# Mutating a minibinder against an Enterococcus Mga-family regulator

The chemical problem at this site was how to cover a mostly helical surface where aliphatic and aromatic side chains lie among charged and polar ones. A binder has to bury the oily parts without leaving polar groups stranded. The target was the M protein trans-acting positive regulator (MGA) HTH domain-containing protein from Enterococcus, and the binder was an 82-residue miniprotein. Every structure and binding outcome here was computed, not measured.

Target sequence: MNVKGKRMMLDNLLESKVRNKVLIFMILFNNNVLHLDKMSTYLNISDVYLKYLVTELNQLLQGKARIQFQKNKHLKLIMAKNVNYLEIIHQIYGESIIL

Starting binder: QQEEEEEIARSLTFAQIELLVDPMRELYRFVARARASGKMSPEEIKEELKALAREFVAKFKERLNRAMLRLFGNFLKSLISQ

Predicted complex (target, then binder):
């Protein structure tokens, strides 16, 4: 596999990862609280990978938003006061530009 | 205004959100790359963004409701203002 092929494969992986992160955020923004298994089913990913993505989201969004792992396998979105949800979407999409 | 934008976003189903996410990502990536390249003026970027947005709306108009269009429009405005 040449250098161009490796770059295209990496770009596809980053695009899929960013897409899932935006979906996680927007679905939780719409529902506020959601069972982890329901989210993983929506996205067609494993619970383990979903937890990993949530951990990365929490690192990225520090100070603006946080996704809590709650009892009974629920995820809850908490947003800082006066944070616009579009700012968060921009921040997540920003990851797709950096390799 | 922020409360109204959030109410609109909260009104969408998963399927409606999923339909919007890929076009929104493409438009974000276009603007980010065009700005970084330095080859397009802000006005040229704005006009091309509008053209791309019109293509998406025309292609999917039967599946786009008023709330989806409002959210998409607010996202476009946020791209231009960034």
């Amino acid at each position: 596999m040449n250098v161009k092929g490796k770059r295209m494969m990496l770009d596809n992986l980053l695009e899929s990862k960013v897409r899932n992160k935006v979906l996680i955020f927007m679905i939780l923004f719409n529902n506020n609280v959601l069972h982890l298994d329901k989210m993983s089913t929506y996205l067609n990913i494993s619970d383990v990978y979903l937890k990993y993505l949530v951990t990365e989201l929490n690192q990225l969004l520090q100070g603006k938003a946080r996704i809590q792992f709650q009892k009974n396998k629920h995820l809850k979105l908490i947003m800082a006061k006066n944070v616009n949800y579009l700012e968060i979407i921009h921040q997540i999409y920003g990851e797709s530009i950096i390799l | 205004q922020q409360e109204e934008e959030e109410e609109i976003a909260r009104s969408l189903t998963f399927a409606q959100i999923e339909l919007l996410v890929d076009p929104m990502r493409e438009l974000y990536r276009f603007v980010a790359r065009a700005r970084a390249s330095g080859k397009m003026s802000p006005e040229e970027i704005k006009e091309e963004l509008k053209a791309l947005a019109r293509e998406f709306v025309a292609k999917f108009k039967e599946r786009l409701n008023r709330a989806m269009l409002r959210l998409f429009g607010n996202f476009l405005k946020s791209l231009i203002s960034q």

Each candidate was made from the running best, initially the starting binder, and compared with it.

## F75I

Here's what F75I did to this binder: it lowered predicted affinity. In binder helix 4, F75 had rested against target L86, H90 and Y93, whereas isoleucine reached only L86. The shorter, branched side chain probably could not replace a flat ring spanning that patch, and the mutation was dropped.

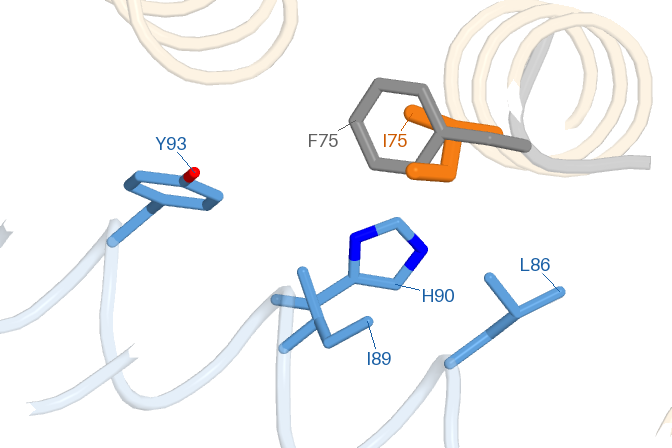
F75I beside target L86, I89, H90 and Y93, with the old side chain gray, the new one orange and target residues blue. Only one of the repeated predictions is pictured each time, with dashes for its possible hydrogen bonds; the discussion ignores those that don't recur across predictions.

## A32S

The next mutation modeled was A32S, and it appeared to leave binding about the same. Alanine and serine both touched target I97 from binder helix 2. Serine is nearly as small, and its hydroxyl found no evident partner. The running best kept alanine.

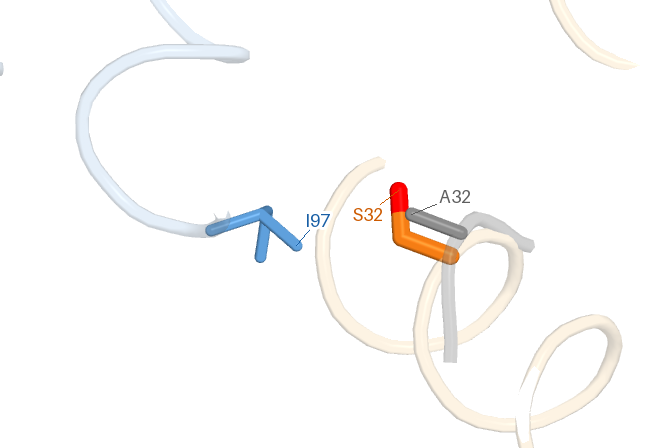
A32S beside target I97.

## F14M and L71P

The model suggested that F14M with L71P left affinity far lower than before. In binder helix 2, M14 retained phenylalanine's contacts with target I27 and Y42, adding L34 and a backbone hydrogen bond to Y42. Binder position 71 only grazed target Y85 either way, but proline lacks a backbone NH and may have distorted helix 4. Neither mutation was isolated, and both were discarded.

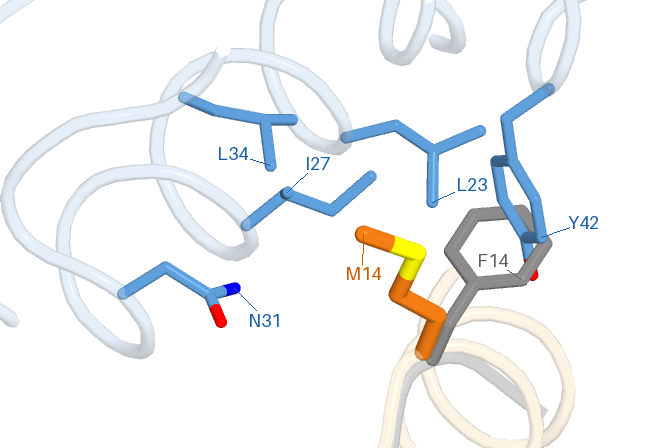
F14M among target L23, I27, N31, L34 and Y42.

## F75Y

According to the structural model, F75Y decreased binding. Tyrosine met the same target residues as phenylalanine, L86, H90 and Y93, so the contacts offered little explanation. Partly burying a hydroxyl without a hydrogen-bond partner may have been the cost. F75 stayed.

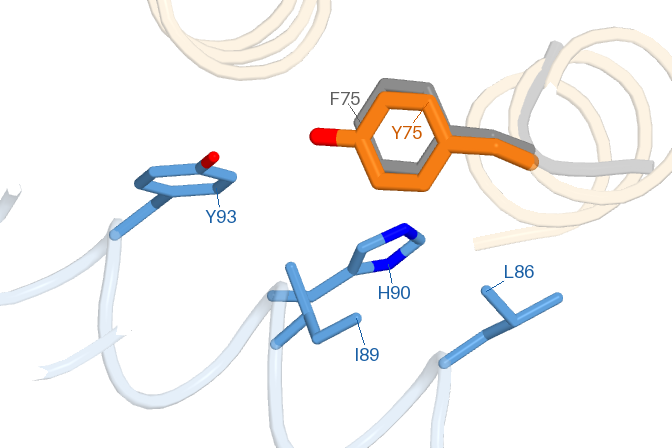
F75Y against target L86, I89, H90 and Y93.

## L12N and M24E

Together, L12N and M24E lowered predicted affinity sharply. The binder loop at position 12 lost its backbone hydrogen bond to target N30. In helix 2, M24 had nestled against target I89 and Y93, while glutamate only brushed Y93. A carboxylate is expensive to strip of water beside such residues, although either mutation could have contributed. Neither was kept.

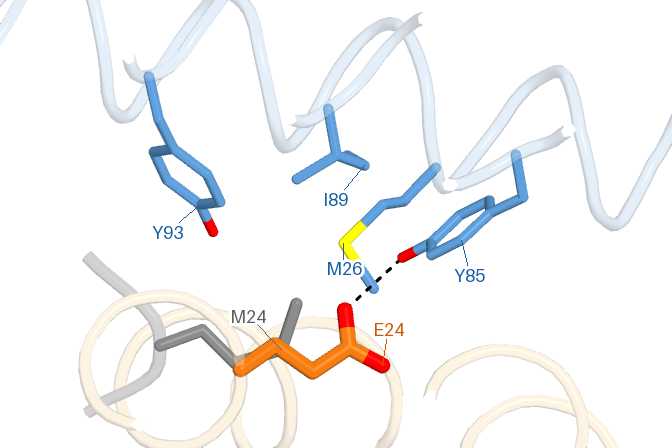
M24E near target M26, Y85, I89 and Y93.

## I17M

When I17M was modeled, it appeared to enhance binding. From binder helix 2, isoleucine had contacted only target M26, but methionine also reached I27 and N30. Binder R10 gained a backbone hydrogen bond to N30 too. A longer, flexible chain probably filled this space better, and the candidate became the running best.

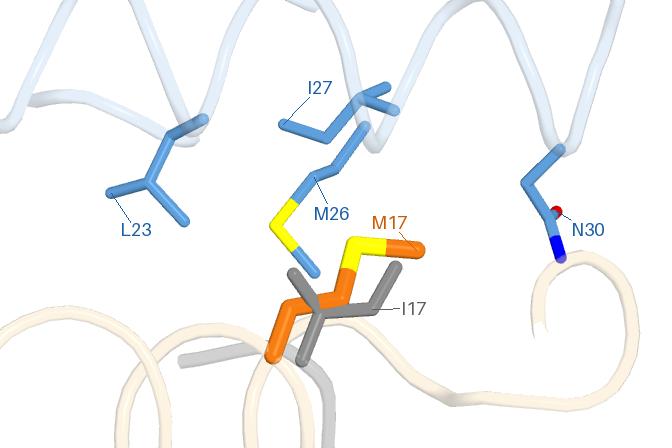
I17M among target L23, M26, I27 and N30.

## E6S and S11R

The model suggested that E6S with S11R, both in binder helix 1, left affinity lower than before. Serine at position 6 still touched target F29, and arginine at 11 skimmed target N30 just as serine had. These contacts did not explain the decline, and the pair was dropped.

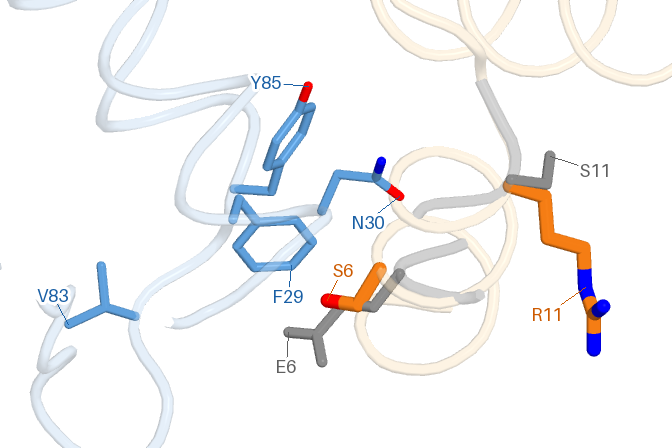
E6S and S11R near target F29, N30, V83 and Y85.

## F14N and L79N

According to the structural model, F14N with L79N greatly decreased binding. In the running best, binder F14 lay against target L23, I27, Y42 and L43. Asparagine lost both leucines, though it gained a backbone hydrogen bond to Y42. Position 79, in binder helix 4, remained at the fringe of target H90. Lost hydrophobic burial was a plausible cause, but asparagine also favors helices poorly at either position. Both mutations were rejected.

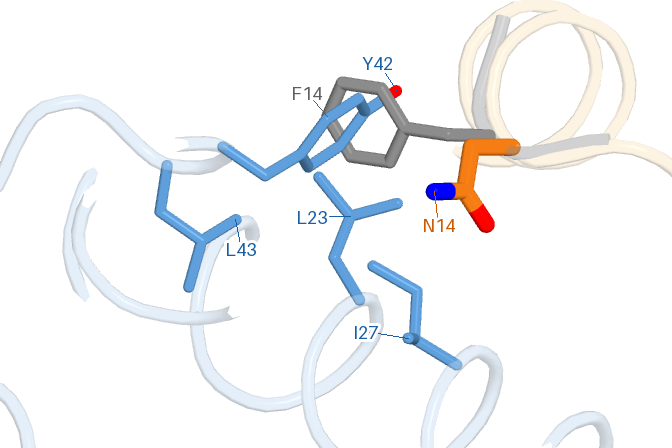
F14N beside target L23, I27, Y42 and L43.

## A32S and L79F

Here's what A32S with L79F did: it lowered predicted affinity. Binder S32 kept the contact with target I97, and F79 pressed against target H90, which leucine had only grazed. However, binder M24, L71 and F75 lost target I89, Y85 and L86, respectively. Since A32S alone had been neutral earlier, the bulky ring was the likelier cause, perhaps by shifting helix 4. The running best stood.

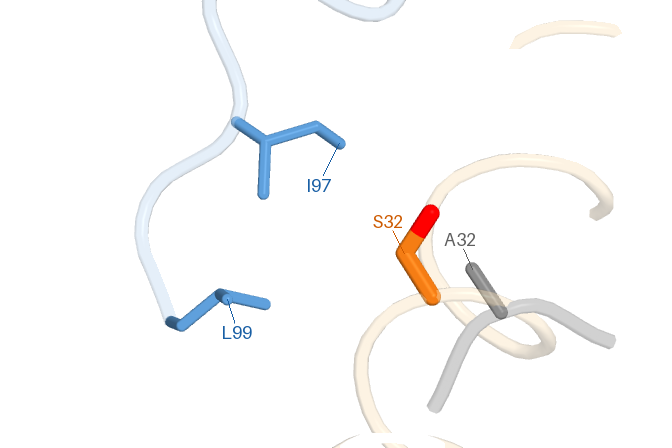
A32S near target I97 and L99.

## R25Q

The mutation modeled here was R25Q, and it appeared to enhance binding. Both side chains leaned on target Y93 from binder helix 2. Elsewhere, binder R29 gained contact with target S96, while binder M24 lost target I89. The contacts gave no clear reason for the gain, though removing a positive charge near target R19 may have eased repulsion. Q25 joined M17 in the running best.

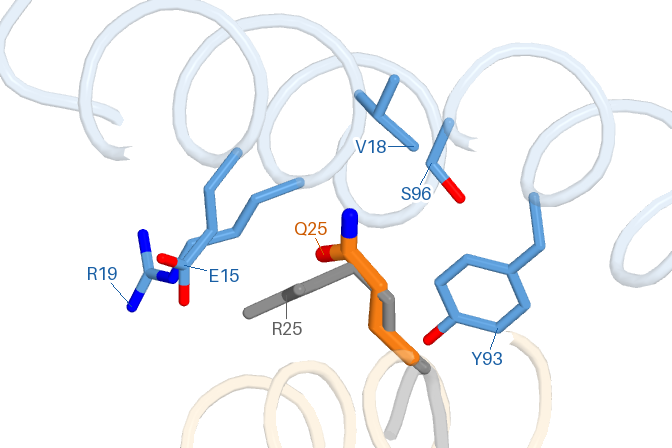
R25Q near target E15, V18, R19, Y93 and S96.

## R10G and A32L

The model suggested that R10G with A32L left affinity lower than before. In binder helix 1, R10 had lain against target F29 and hydrogen-bonded to its backbone, while its own backbone bonded to target N30. Glycine, which also tends to loosen helices, kept only glancing contact. Binder L32, despite its size, lost alanine's steady contact with target I97. Either loss could have mattered, and neither mutation was retained.

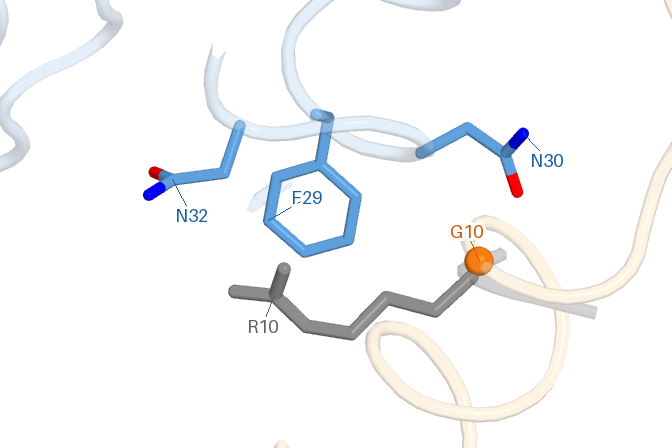
R10G near target F29, N30 and N32.

## Q2N

According to the structural model, Q2N left binding essentially unaffected. Near the start of binder helix 1, the shorter amide traded a hydrogen bond to the backbone of target V83 for one to target N84. That looked like an even exchange, and Q2 stayed.

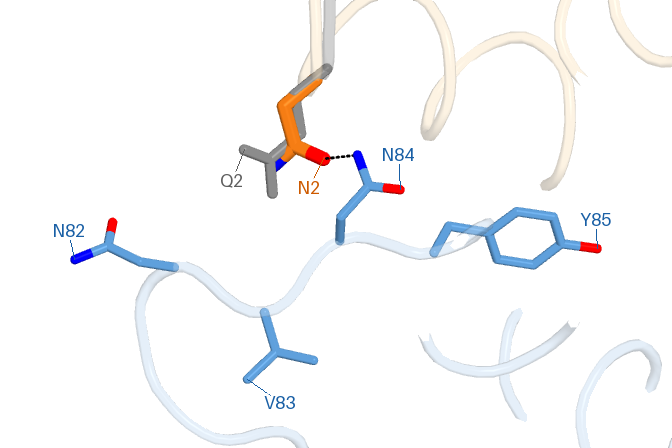
Q2N beside target N82, V83, N84 and Y85.

## F75I with M17 and Q25 in place

On the updated running best, F75I again lowered predicted affinity. The binder's phenylalanine had covered target L86, I89, H90 and Y93, and isoleucine held only L86. Binder Y28 also lost target G94 and I97, despite a new hydrogen bond to H90. The ring's reach again seemed important, and F75 was retained.

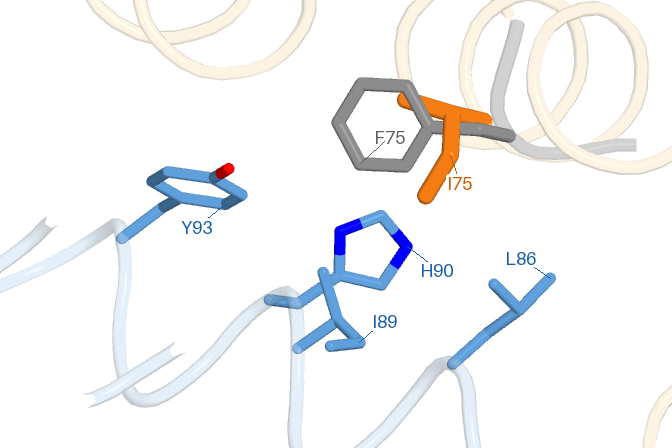
F75I against target L86, I89, H90 and Y93.

## F14L

When F14L was modeled, it appeared to leave binding about the same. Leucine preserved the contacts with target I27 and Y42, although binder E18 lost its salt bridge to target R19. A sizable hydrophobic side chain apparently sufficed here, even without a ring. The running best kept F14.

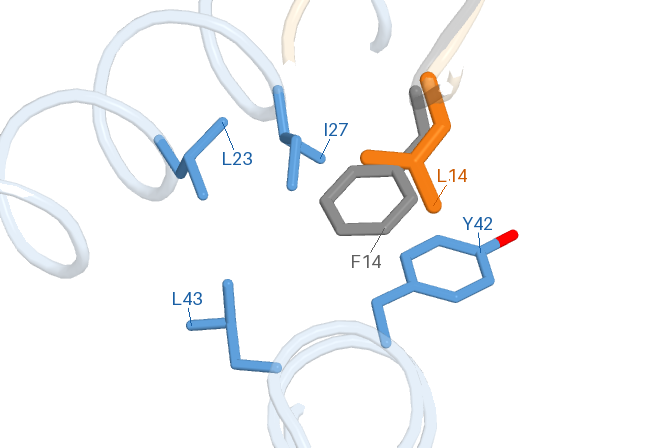
F14L among target L23, I27, Y42 and L43.

## R29K and R33Y

The model suggested that R29K with R33Y, both in binder helix 2, left affinity higher than before. Lysine gave up arginine's contact and backbone hydrogen bond with target S96, kept I97 and formed a salt bridge with target E15. Binder R33 had made no lasting contact, but tyrosine lay against target I97 and L99 and hydrogen-bonded to the backbone of I98. Binder A36 also reached L99.

Tyrosine's ring and hydroxyl plausibly suited a loop offering both oily side chains and free backbone groups, but the credit belonged to the pair. Both mutations entered the running best.

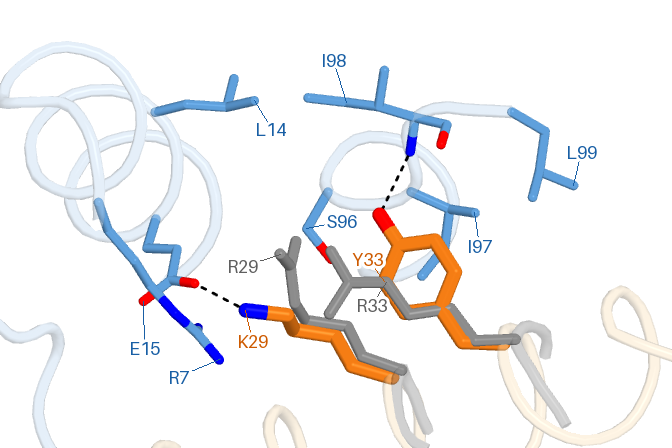
R29K and R33Y near target E15, S96, I97, I98 and L99.

## M17Y

According to the structural model, M17Y decreased binding. The binder's tyrosine touched target M26 but lost methionine's contacts with I27 and N30. With the original isoleucine also falling short, the position seemed to favor flexible reach over sheer bulk. M17 stayed.

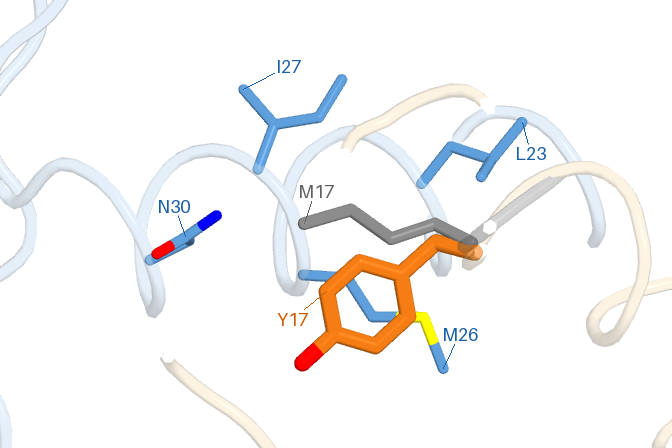
M17Y beside target L23, M26, I27 and N30.

## The resulting binder

The best design overall carried I17M, R25Q, R29K and R33Y, all in helix 2. It was predicted to bind far better than the starting binder, and its interface was modeled with confidence.

Final binder: QQEEEEEIARSLTFAQMELLVDPMQELYKFVAYARASGKMSPEEIKEELKALAREFVAKFKERLNRAMLRLFGNFLKSLISQ

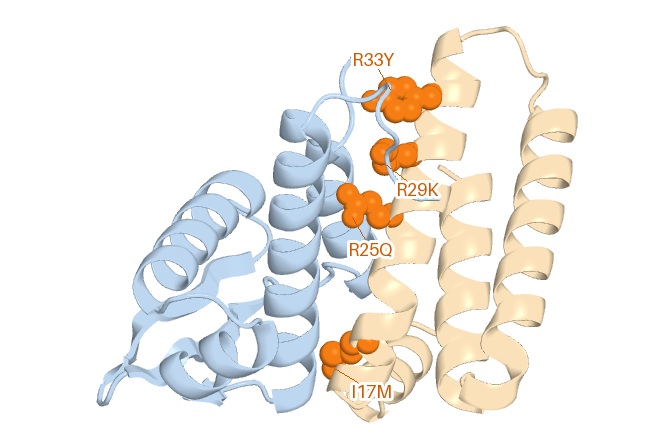
The whole final complex, with the target pale blue, the binder pale orange and side chains that differ from the start as orange spheres.

## What this target wants from a binder

The predictions favored hydrophobic side chains of the right shape: phenylalanine at binder position 75 over target L86, I89, H90 and Y93, methionine at 17 against target M26, I27 and N30, and phenylalanine or leucine at 14 beside target I27 and Y42. They also preferred glutamine to arginine at binder position 25, and the K29/Y33 pair for engaging target E15 and the I97–L99 loop. Small residues sufficed at binder position 32.

Binder V21, M24 and Y28 surrounded target Y93, binder E18 and D22 paired with target R19, and binder R10 and L12 hydrogen-bonded around target F29 and N30. None was mutated alone, so their individual importance remained an inference.

The predictions argued against isoleucine or tyrosine at binder position 75 and tyrosine at 17. With less certainty, because these came in pairs, they also disfavored proline or glycine within the binder's helices, polar replacements at 12, 14 and 24, and extra bulk at 32 or 79.